The target is a cytoplasmic protein from Plesiomonas. The site lies mostly on its beta strands, with a loop and a little of a helix alongside, and the binder is an antibody Fv.

Target sequence: MKLNETHVYACSPEQLLPYFTAPERVVAKYQGLKADKVRVMDHEVDGDSVTIATSRDMKNNAPAMLRSVLGDSNRLQQYEQWQLQENYYQCRIKVELVGIPVSIEGTLLITPTAEGCQNQIALDISCGIPFIGGKVTDYIVRDCRALMQSEYRYLQQQISADITTA

Starting design: VH: QVQLVQSGAEVKKPGASVKVSCKASGYTFIYYDINWVRQAPRQGLEWMGMIDPEDGETRYAQKFKDRVTMTRDTSTSTVYMELSSLRSEDTAVYYCARTSRMRWWRPESYWGQGTLVTVSS VL: DIVMTQTPLSLSVTPGQPASISCRSSESLLDVKGNNFLYWYLHKPGQPPQLLIYLASKRASGVPDRFSGSGSGTDFTLKISRVEAEDVGVYYCMQNYESPYTFGGGTKVEIK

Co-folded model of the target and the binder:
């Protein structure tokens, strides 16, 4: 199932990028979004490539019918592989729920705009559970969309605060 | 450049202890686990355990659980493996290796050079 | 503990000929996501182990394409399409599906 969003920011691509690739910024972001047990699992910079991976625990609000599969909270493991060009950044992203055959894969593309920059997000969400996999996927898409909007608002606030103090 | 540099070879008598160090550089020490693997002469590779440098949590193979202690010093980016009550069967090359915590994505690919520990009377 | 069984124990190979090494685990190494937590290492004398194949079939960085891995669940194979002199050493399969991590007994590859 596909999920596409475009997030717009009043900053340059270079000002936005650390909120995705700097470990301390990424940890603070997920803690601010009320995740538990936020940990950095991998971080490597190699020329124009940045790898960052994190783990976090998130409570879910899954319907009772799905609770036997999803439980009350989920451990998310997220892997991001960034390719950095002079003024735009590409990312391949993968997010998995530990112990559950749900997979979220896609791309992020940060590009400049006349007013700052944008992040174009394209995700594909799948579930390998027979019979109820479609219901699980529908819930995950709604939950993912809500979390992406919360992250977007958080980043807009952080960027606004950073610009005014810089 | 990720690098793991181990302490030098040691000769010990049975009943003694040995403490092998593994100094990490070229990456953020607390983001990755360190494993210890040994190989006795003419034997295969044997996993001994691992340590999470962030909180010091360890996991040991049952065979070594009562004799091995793994510790770390975050200020020097160094892990230590101490093996007590040494026997001649503990004569081996001991390796440290960095492991990604996200195993399904990237493999462990960085090993120390190895430390020969010889136990003889 | 998951027991890893390798066959054969040794191979003597004419340079340029193929080689094949089998690894069988006592339990499935396949997770719910479709990952097989099976790894192949080459251990040359005087060097630390070198990773060749991860997640059963993916080549590690810098590993020549004459090395390939296949298999799923409990049965895995490492193939060398053309054995070269630099391929001499002991090959190990390893699992990190669950603790304790375990290695196969090794397969020694020699040149005839």
């Amino acid at each position: 199932m596909k999920l596409n969003e475009t997030h717009v920011y009043a900053c340059s691509p270079e000002q936005l990028l650390p909120y995705f690739t700097a470990p301390e910024r990424v940890v603070a972001k997920y803690q601010g979004l009320k995740a538990d047990k936020v940990r950095v699992m991998d971080h490597e910079v190699d020329g124009d490539s940045v790898t960052i991976a994190t783990s976090r625990d998130m409570k879910n609000n899954a319907p009772a019918m799905l609770r036997s599969v999803l439980g009350d909270s989920n451990r998310l493991q997220q892997y991001e592989q960034w390719q950095l060009q002079e003024n735009y950044y590409q990312c391949r992203i993968k997010v998995e729920l530990v112990g559950i055959p749900v997979s979220i894969e896609g791309t992020l593309l940060i590009t400049p705009t006349a007013e700052g920059c944008q992040n174009q997000i394209a995700l594909d969400i799948s579930c390998g559970i027979p019979f109820i996999g479609g219901k699980v996927t529908d819930y995950i898409v709604r939950d993912c969309r809500a979390l992406m909007q919360s992250e977007y608002r958080y980043l807009q606030q952080q960027i606004s605060a950073d610009i005014t103090t810089a | 450049q990720v690098q793991l540099v181990q302490s030098g070879a040691e000769v010990k008598k049975p009943g003694a202890s040995v403490k092998v160090s593994c100094k990490a550089s070229g990456y953020t020490f607390i983001y990755y686990d360190i494993n210890w693997v040994r190989q006795a002469p003419r034997q295969g590779l044997e996993w001994m355990g691992m340590i999470d440098p962030e909180d010091g949590e360890t996991r040991y193979a049952q065979k070594f659980k009562d004799r091995v202690t793994m510790t770390r010093d975050t200020s020097t980016s160094t892990v230590y493996m101490e093996l007590s009550s040494l026997r001649s069967e503990d004569t081996a090359v001991y390796y440290c290796a960095r492991t990604s915590r996200m195993r399904w994505w990237r493999p462990e690919s960085y090993w120390g050079q190895g430390t020969l520990v010889t136990v003889s009377s | 503990d998951i027991v890893m069984t390798q066959t054969p124990l040794s191979l003597s190979v004419t340079p340029g000929q193929p080689a094949s090494i089998s690894c069988r685990s006592s339990e499935s190494l396949l997770d719910v996501k479709g990952n097989n937590f099976l790894y192949w290492y080459l251990h040359k004398p005087g060097q630390p182990p070198q990773l060749l194949i991860y997640l059963a079939s993916k080549r590690a960085s810098g590993v020549p394409d004459r090395f390939s891995g296949s298999g799923s669940g409990t049965d895995f194979t490492l193939k060398i399409s053309r054995v070269e002199a630099e391929d001499v050493g002991v090959y190990y399969c390893m699992q990190n599906y669950e603790s304790p991590y375990t290695f196969g007994g090794g397969t020694k590859v020699e040149i005839k």

All structures and binding outcomes here are predictions, with no measurements behind them. H: and L: mark the binder's heavy and light chains, each numbered sequentially, and target residues have no prefix.

At the start, the heavy-chain loops meet the strand from R39 to H43, CDR-H3 reaches across to Q77, Y79, K94 and E96, and CDR-L1 meets the loop around G99. Each step is compared with the reference, the best design so far.

## Step 1: H:Y110

Q: Evaluate Y to W at position H:110: better binder, worse binder, or equivalent?

A: Equivalent, by prediction. H:Y110 in CDR-H3 only grazes E44, and tryptophan finds no lasting contact, so this position seems peripheral. The reference stays.

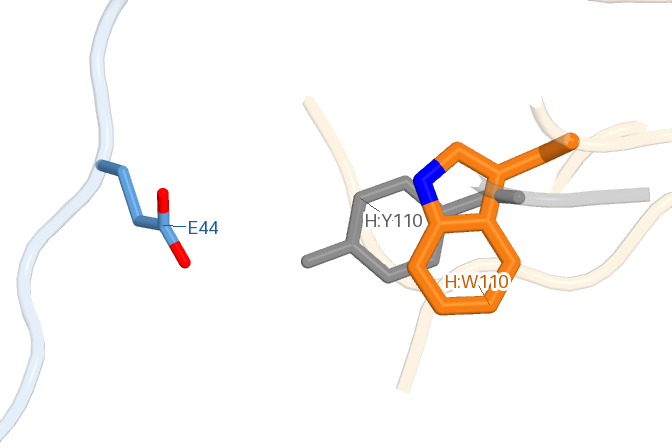
Y to W at position H:110 near E44, with the old side chain gray, the new one orange and the target blue. Each close-up shows one of several predicted models, with close polar atoms joined by dashes; a bond that most other predictions lack is treated as absent in the text.

## Step 2: H:W105

Q: Is W to V at position H:105 an improvement over the reference?

A: Yes, a predicted improvement. In CDR-H3, tryptophan packs against Y79 and hydrogen-bonds to it, while valine keeps only the packing. Meanwhile H:W104 gains contact with Y79, and L:K33 with P101. The smaller residue may let its neighbours settle closer. The change is kept.

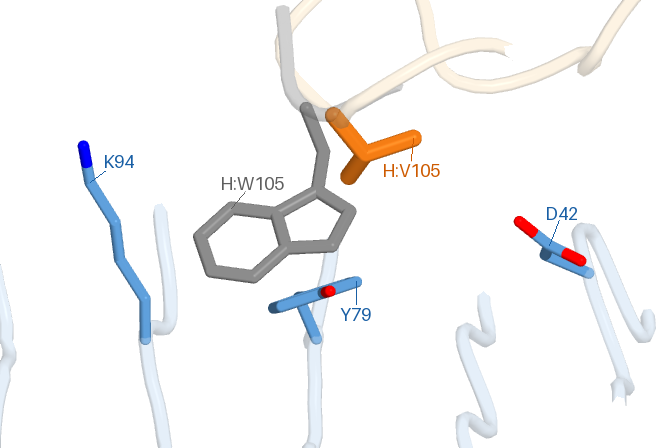
W to V at position H:105, with D42, Y79 and K94.

## Step 3: H:E108

Q: Is binding enhanced by E to S at position H:108?

A: Yes, predicted binding is enhanced. This CDR-H3 glutamate just brushes E44, whereas serine hydrogen-bonds to it. Replacing a like charge with a hydrogen-bond donor probably suits this acidic patch. The change joins the reference.

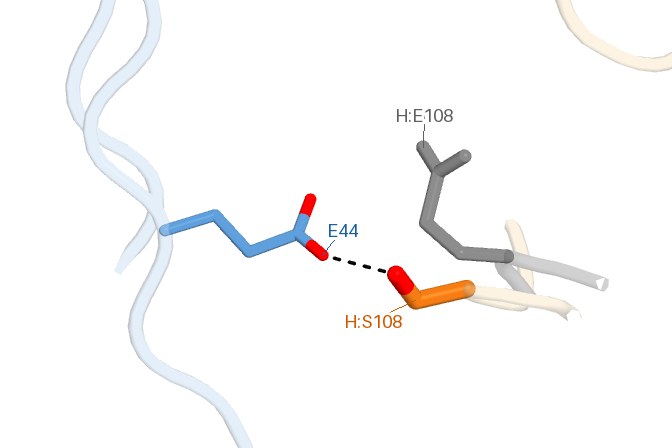
E to S at position H:108, with E44.

## Step 4: H:Y32

Q: Does Y to R at position H:32 represent an improvement in binding?

A: No, a large predicted regression. The CDR-H1 tyrosine rests against D42 and hydrogen-bonds to both D42 and the H43 backbone. Arginine still touches D42 and forms salt bridges with D42 and E44, but loses those hydrogen bonds. Charge pairing apparently cannot replace the tyrosine's fit. Tyrosine stays.

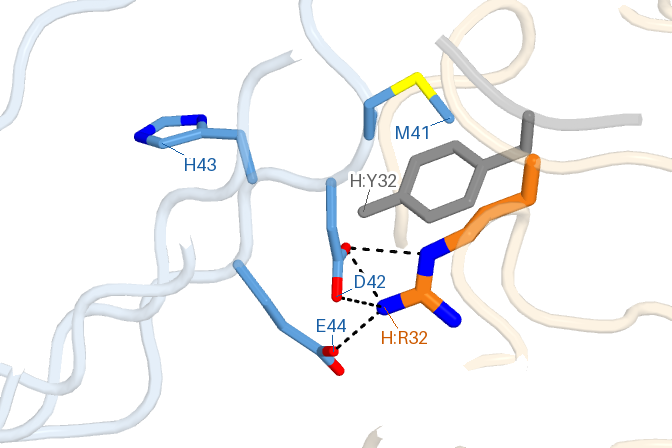
Y to R at position H:32, with D42, H43 and E44.

## Step 5: H:W104

Q: Might W to Y at position H:104 be expected to weaken binding?

A: Yes, poorer binding is expected. This CDR-H3 tryptophan hydrogen-bonds to Q77 and lies across Q77, Y79, K94 and E96. Tyrosine keeps only the packing against Q77, and L:K33 loses contact with P101. The smaller footprint is the likely cost, and the change is dropped.

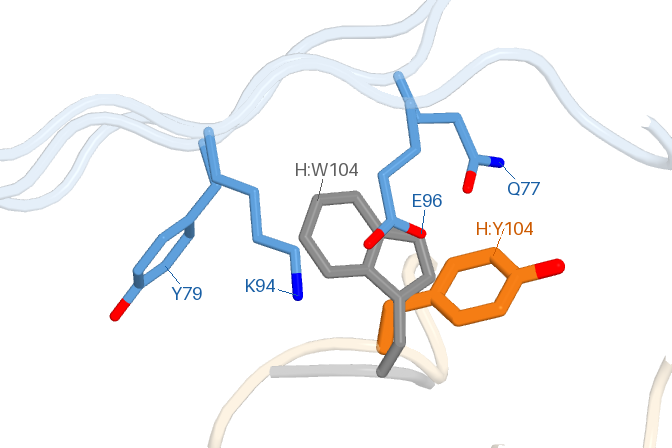
W to Y at position H:104, with Q77, Y79, K94 and E96.

## Step 6: H:D52

Q: What does D to E at position H:52 do to affinity?

A: It leaves predicted affinity about the same. The CDR-H2 aspartate forms a salt bridge with R39, which the longer glutamate scarcely contacts. H:E54 also pairs with R39 and may cushion the loss. The reference is unchanged.

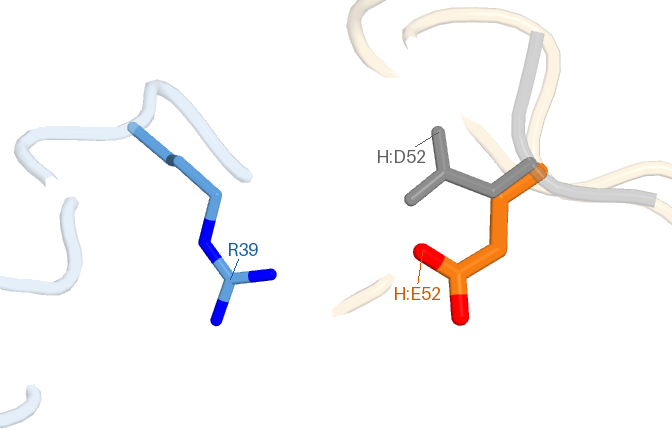
D to E at position H:52, with R39.

## Step 7: H:S108

Q: Evaluate S to V at position H:108: better, worse, or equivalent?

A: A worse binder, by prediction. Valine cannot make serine's hydrogen bond to E44 and has no stable target contact. H:R106 gains a salt bridge with E44, apparently too little to compensate. This suggests that H:108 needs a polar group suited to the nearby acids. Serine stays.

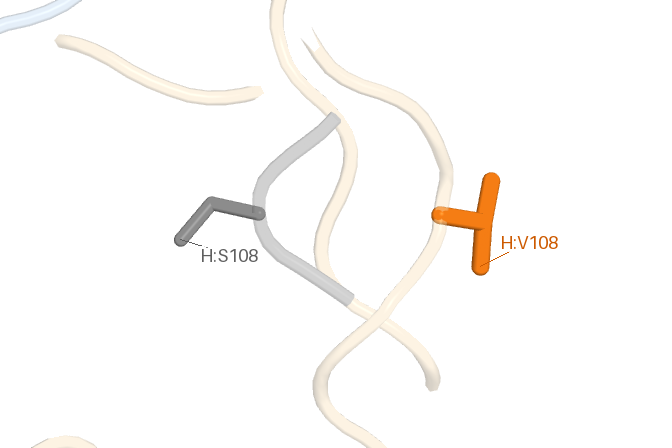
S to V at position H:108, with the old binder laid onto the new pose and no target residue close enough to draw.

## Step 8: H:S100

Q: Is S to D at position H:100 an improvement over the reference?

A: No, it is predicted to be a long way backward. This CDR-H3 serine lightly touches M41 and D42. The aspartate variant cannot be placed reliably, so contacts do not explain the result, though repulsion from D42 is plausible. The change is discarded.

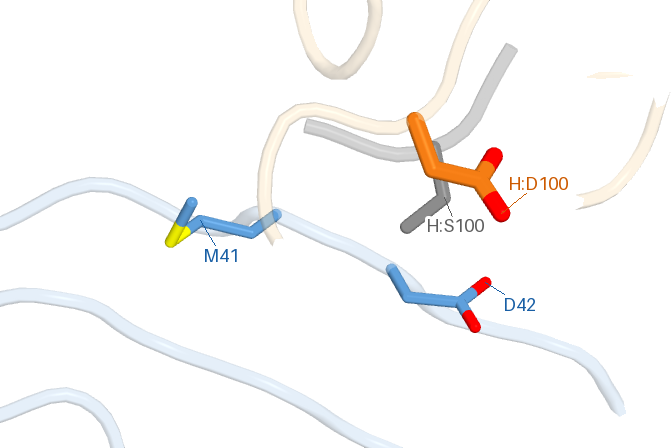
S to D at position H:100, with M41 and D42.

## Step 9: H:Y31

Q: Is binding enhanced by Y to V at position H:31?

A: No, computed binding is greatly diminished. The CDR-H1 tyrosine spans P23 on the helix and V40 and H43 on the strand. Valine sits against V40, M41 and D42, giving up P23 and H43. The ring's reach seems important, and the reference keeps it.

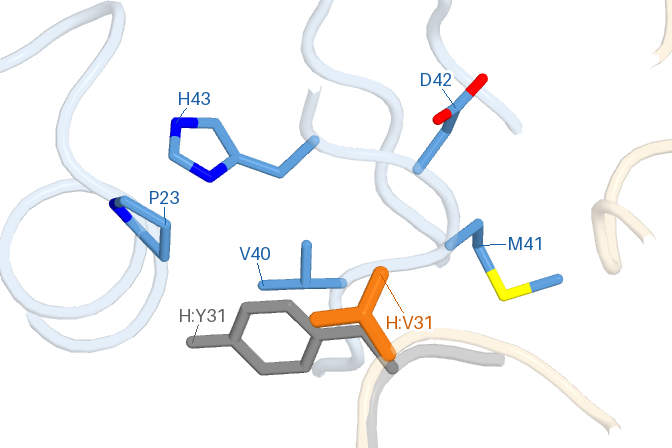
Y to V at position H:31, with P23 and V40 through H43.

## Step 10: H:M102

Q: Does M to S at position H:102 represent an improvement?

A: No, a large regression is predicted. Methionine in CDR-H3 nestles among M41, A53, Q77 and Y79, while serine only skims the first two. H:S100 and H:R101 gain hydrogen bonds, but H:S108 loses its bond to E44, and L:K33 loses contact with L97 and P101. A long nonpolar side chain probably fills space that serine leaves empty. Methionine stays.

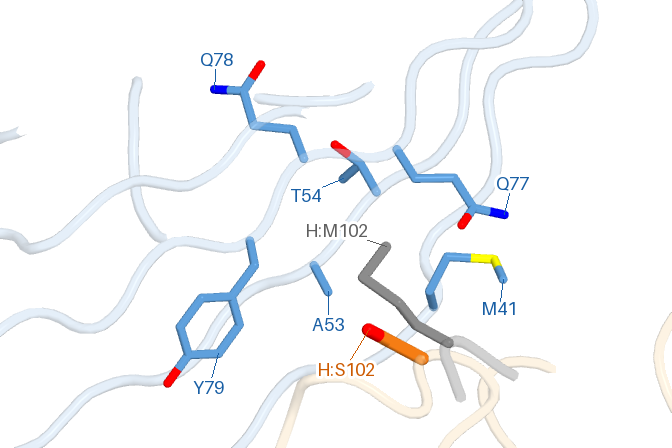
M to S at position H:102, with M41, A53, Q77 and Y79.

## Step 11: H:Y32

Q: Might Y to L at position H:32 be expected to give a poorer binder?

A: Yes, poorer binding is expected. Leucine preserves the packing against D42 but loses the hydrogen bonds to D42 and the H43 backbone, and H:Y31 slips off H43. New hydrogen bonds from H:S100 and H:R101 do not make up the difference. Together with step 4, this suggests that the site favors tyrosine's combination of ring and hydroxyl. The reference stands.

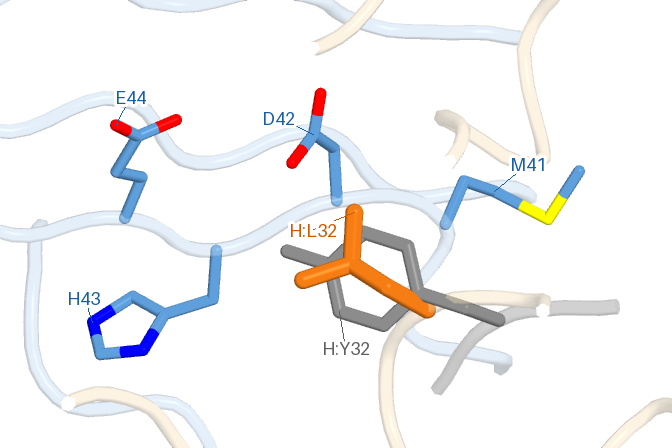
Y to L at position H:32, with M41 through E44.

## Step 12: H:W104

Q: What does W to F at position H:104 do to affinity?

A: It leaves modelled affinity about level. Phenylalanine loses the Q77 hydrogen bond and the Y79 contact but still covers Q77, K94 and E96, and L:V32 gains contact with P101. Since tyrosine loses K94 and E96 in step 5, that packing appears to matter more than the hydrogen bond. Tryptophan remains.

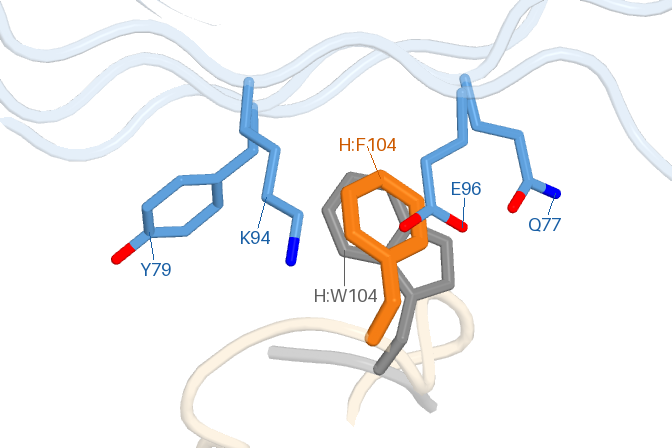
W to F at position H:104, with Q77, Y79, K94 and E96.

## Step 13: L:K33

Q: Evaluate K to H at position L:33: better, worse, or equivalent?

A: A better binder, by prediction. The CDR-L1 lysine lies against E96, I100 and P101, forms a salt bridge with E96, and hydrogen-bonds to the L97 and I100 backbones. Histidine trades the salt bridge for a hydrogen bond and loses the I100 packing, but keeps both backbone bonds and adds one to V102. H:S100 also gains hydrogen bonds to D42 and the M41 backbone. The compact polar ring may fit this loop better than a flexible lysine. The change is kept.

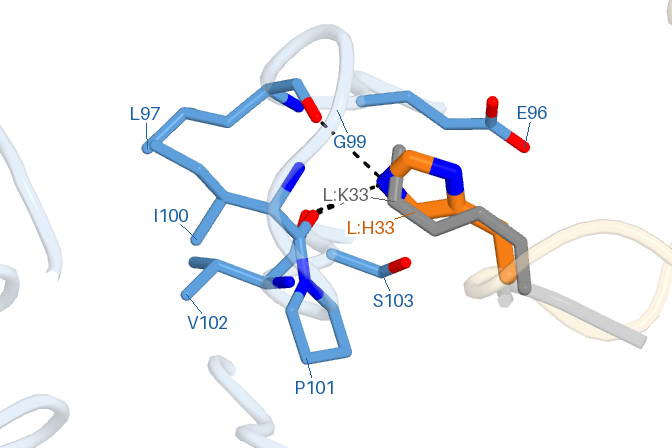
K to H at position L:33, with E96, L97, I100, P101 and V102.

## Step 14: H:R106

Q: Is R to K at position H:106 an improvement over the reference?

A: No, it is predicted to be on par. Arginine in CDR-H3 makes glancing contact with D42 and Y79, and lysine with Y79 alone. H:S108, which hydrogen-bonds to D42 in the current reference, loses that bond at no evident cost. Both side chains are positive and seem marginal to the interface. Arginine stays.

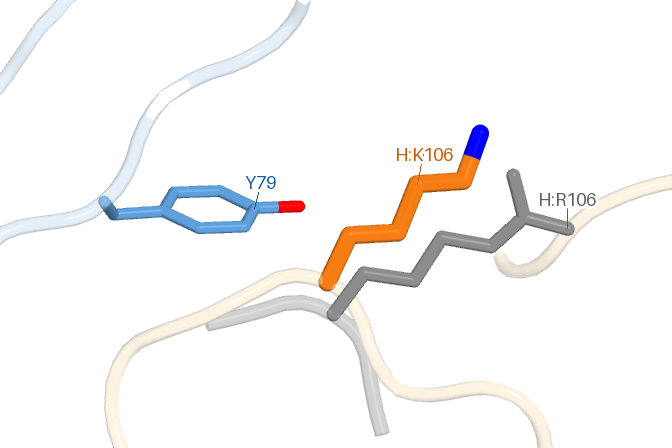
R to K at position H:106, with Y79.

## Step 15: L:V32

Q: Is binding enhanced by V to I at position L:32?

A: No, computed binding is essentially unaltered. Both CDR-L1 side chains lie against G99, I100 and P101, so the extra carbon reaches no new residue. H:S108 again loses its bond to D42. Valine is retained.

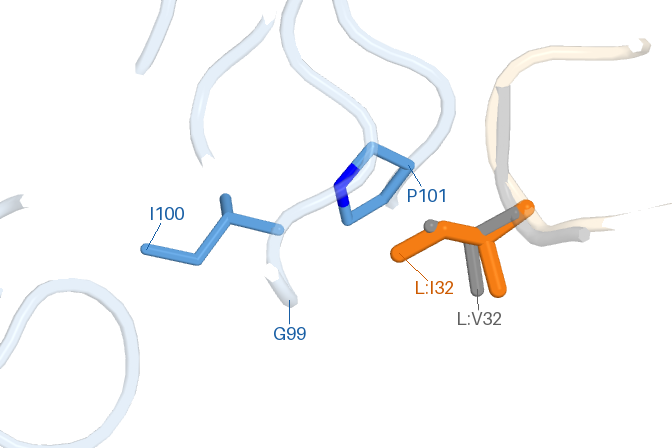
V to I at position L:32, with G99, I100 and P101.

## Step 16: H:S108

Q: Does S to R at position H:108 represent an improvement?

A: No; predicted binding is neither better nor worse. Serine hydrogen-bonds to D42 and rests against E44. Arginine keeps the E44 contact and forms a salt bridge with D46 instead, while H:Y32 gains a hydrogen bond to E44. One polar arrangement seems to substitute for another. Serine stays.

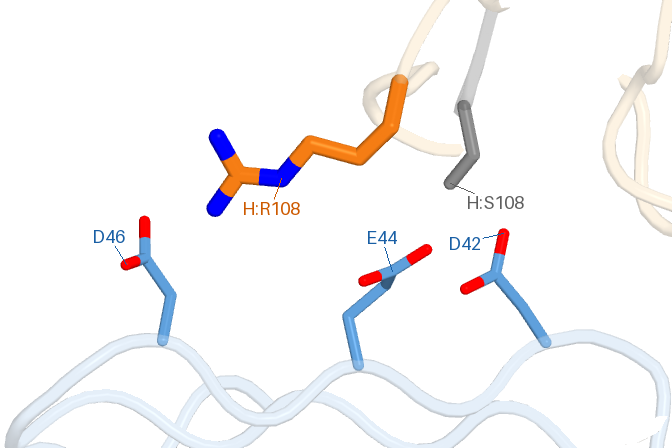
S to R at position H:108, with D42, E44 and D46.

## The resulting design

The best design is the reference from step 13, carrying W to V at position H:105, E to S at position H:108 and K to H at position L:33. It is predicted to bind far better than the start, and its interface is modelled with confidence.

Final design: VH: QVQLVQSGAEVKKPGASVKVSCKASGYTFIYYDINWVRQAPRQGLEWMGMIDPEDGETRYAQKFKDRVTMTRDTSTSTVYMELSSLRSEDTAVYYCARTSRMRWVRPSSYWGQGTLVTVSS VL: DIVMTQTPLSLSVTPGQPASISCRSSESLLDVHGNNFLYWYLHKPGQPPQLLIYLASKRASGVPDRFSGSGSGTDFTLKISRVEAEDVGVYYCMQNYESPYTFGGGTKVEIK

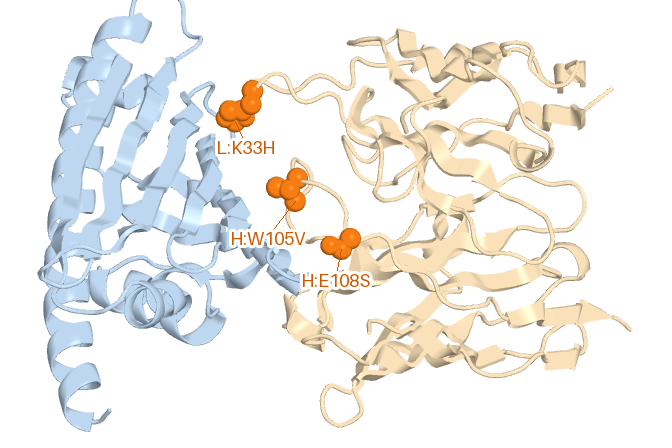
The whole final complex, with the target pale blue, the binder pale orange and the side chains that differ from the start as orange spheres.

## What this target wants

The predictions favor an interface carried by tyrosines at H:31 and H:32, a long nonpolar side chain at H:102, and tryptophan or phenylalanine at H:104 covering Q77, K94 and E96. Beside these, they prefer valine to tryptophan at H:105, and histidine to lysine at L:33, where it bonds to E96 and the nearby backbone.

Facing the acidic D42 and E44, they favor hydrogen-bond donors: serine at H:100, and serine or arginine at H:108. They argue against acids at either position, valine at H:108, tyrosine at H:104, and smaller side chains at H:31, H:32 or H:102. Salt bridges alone are a poor guide here, since predicted binding can fall when they are gained and hold or rise when they are lost.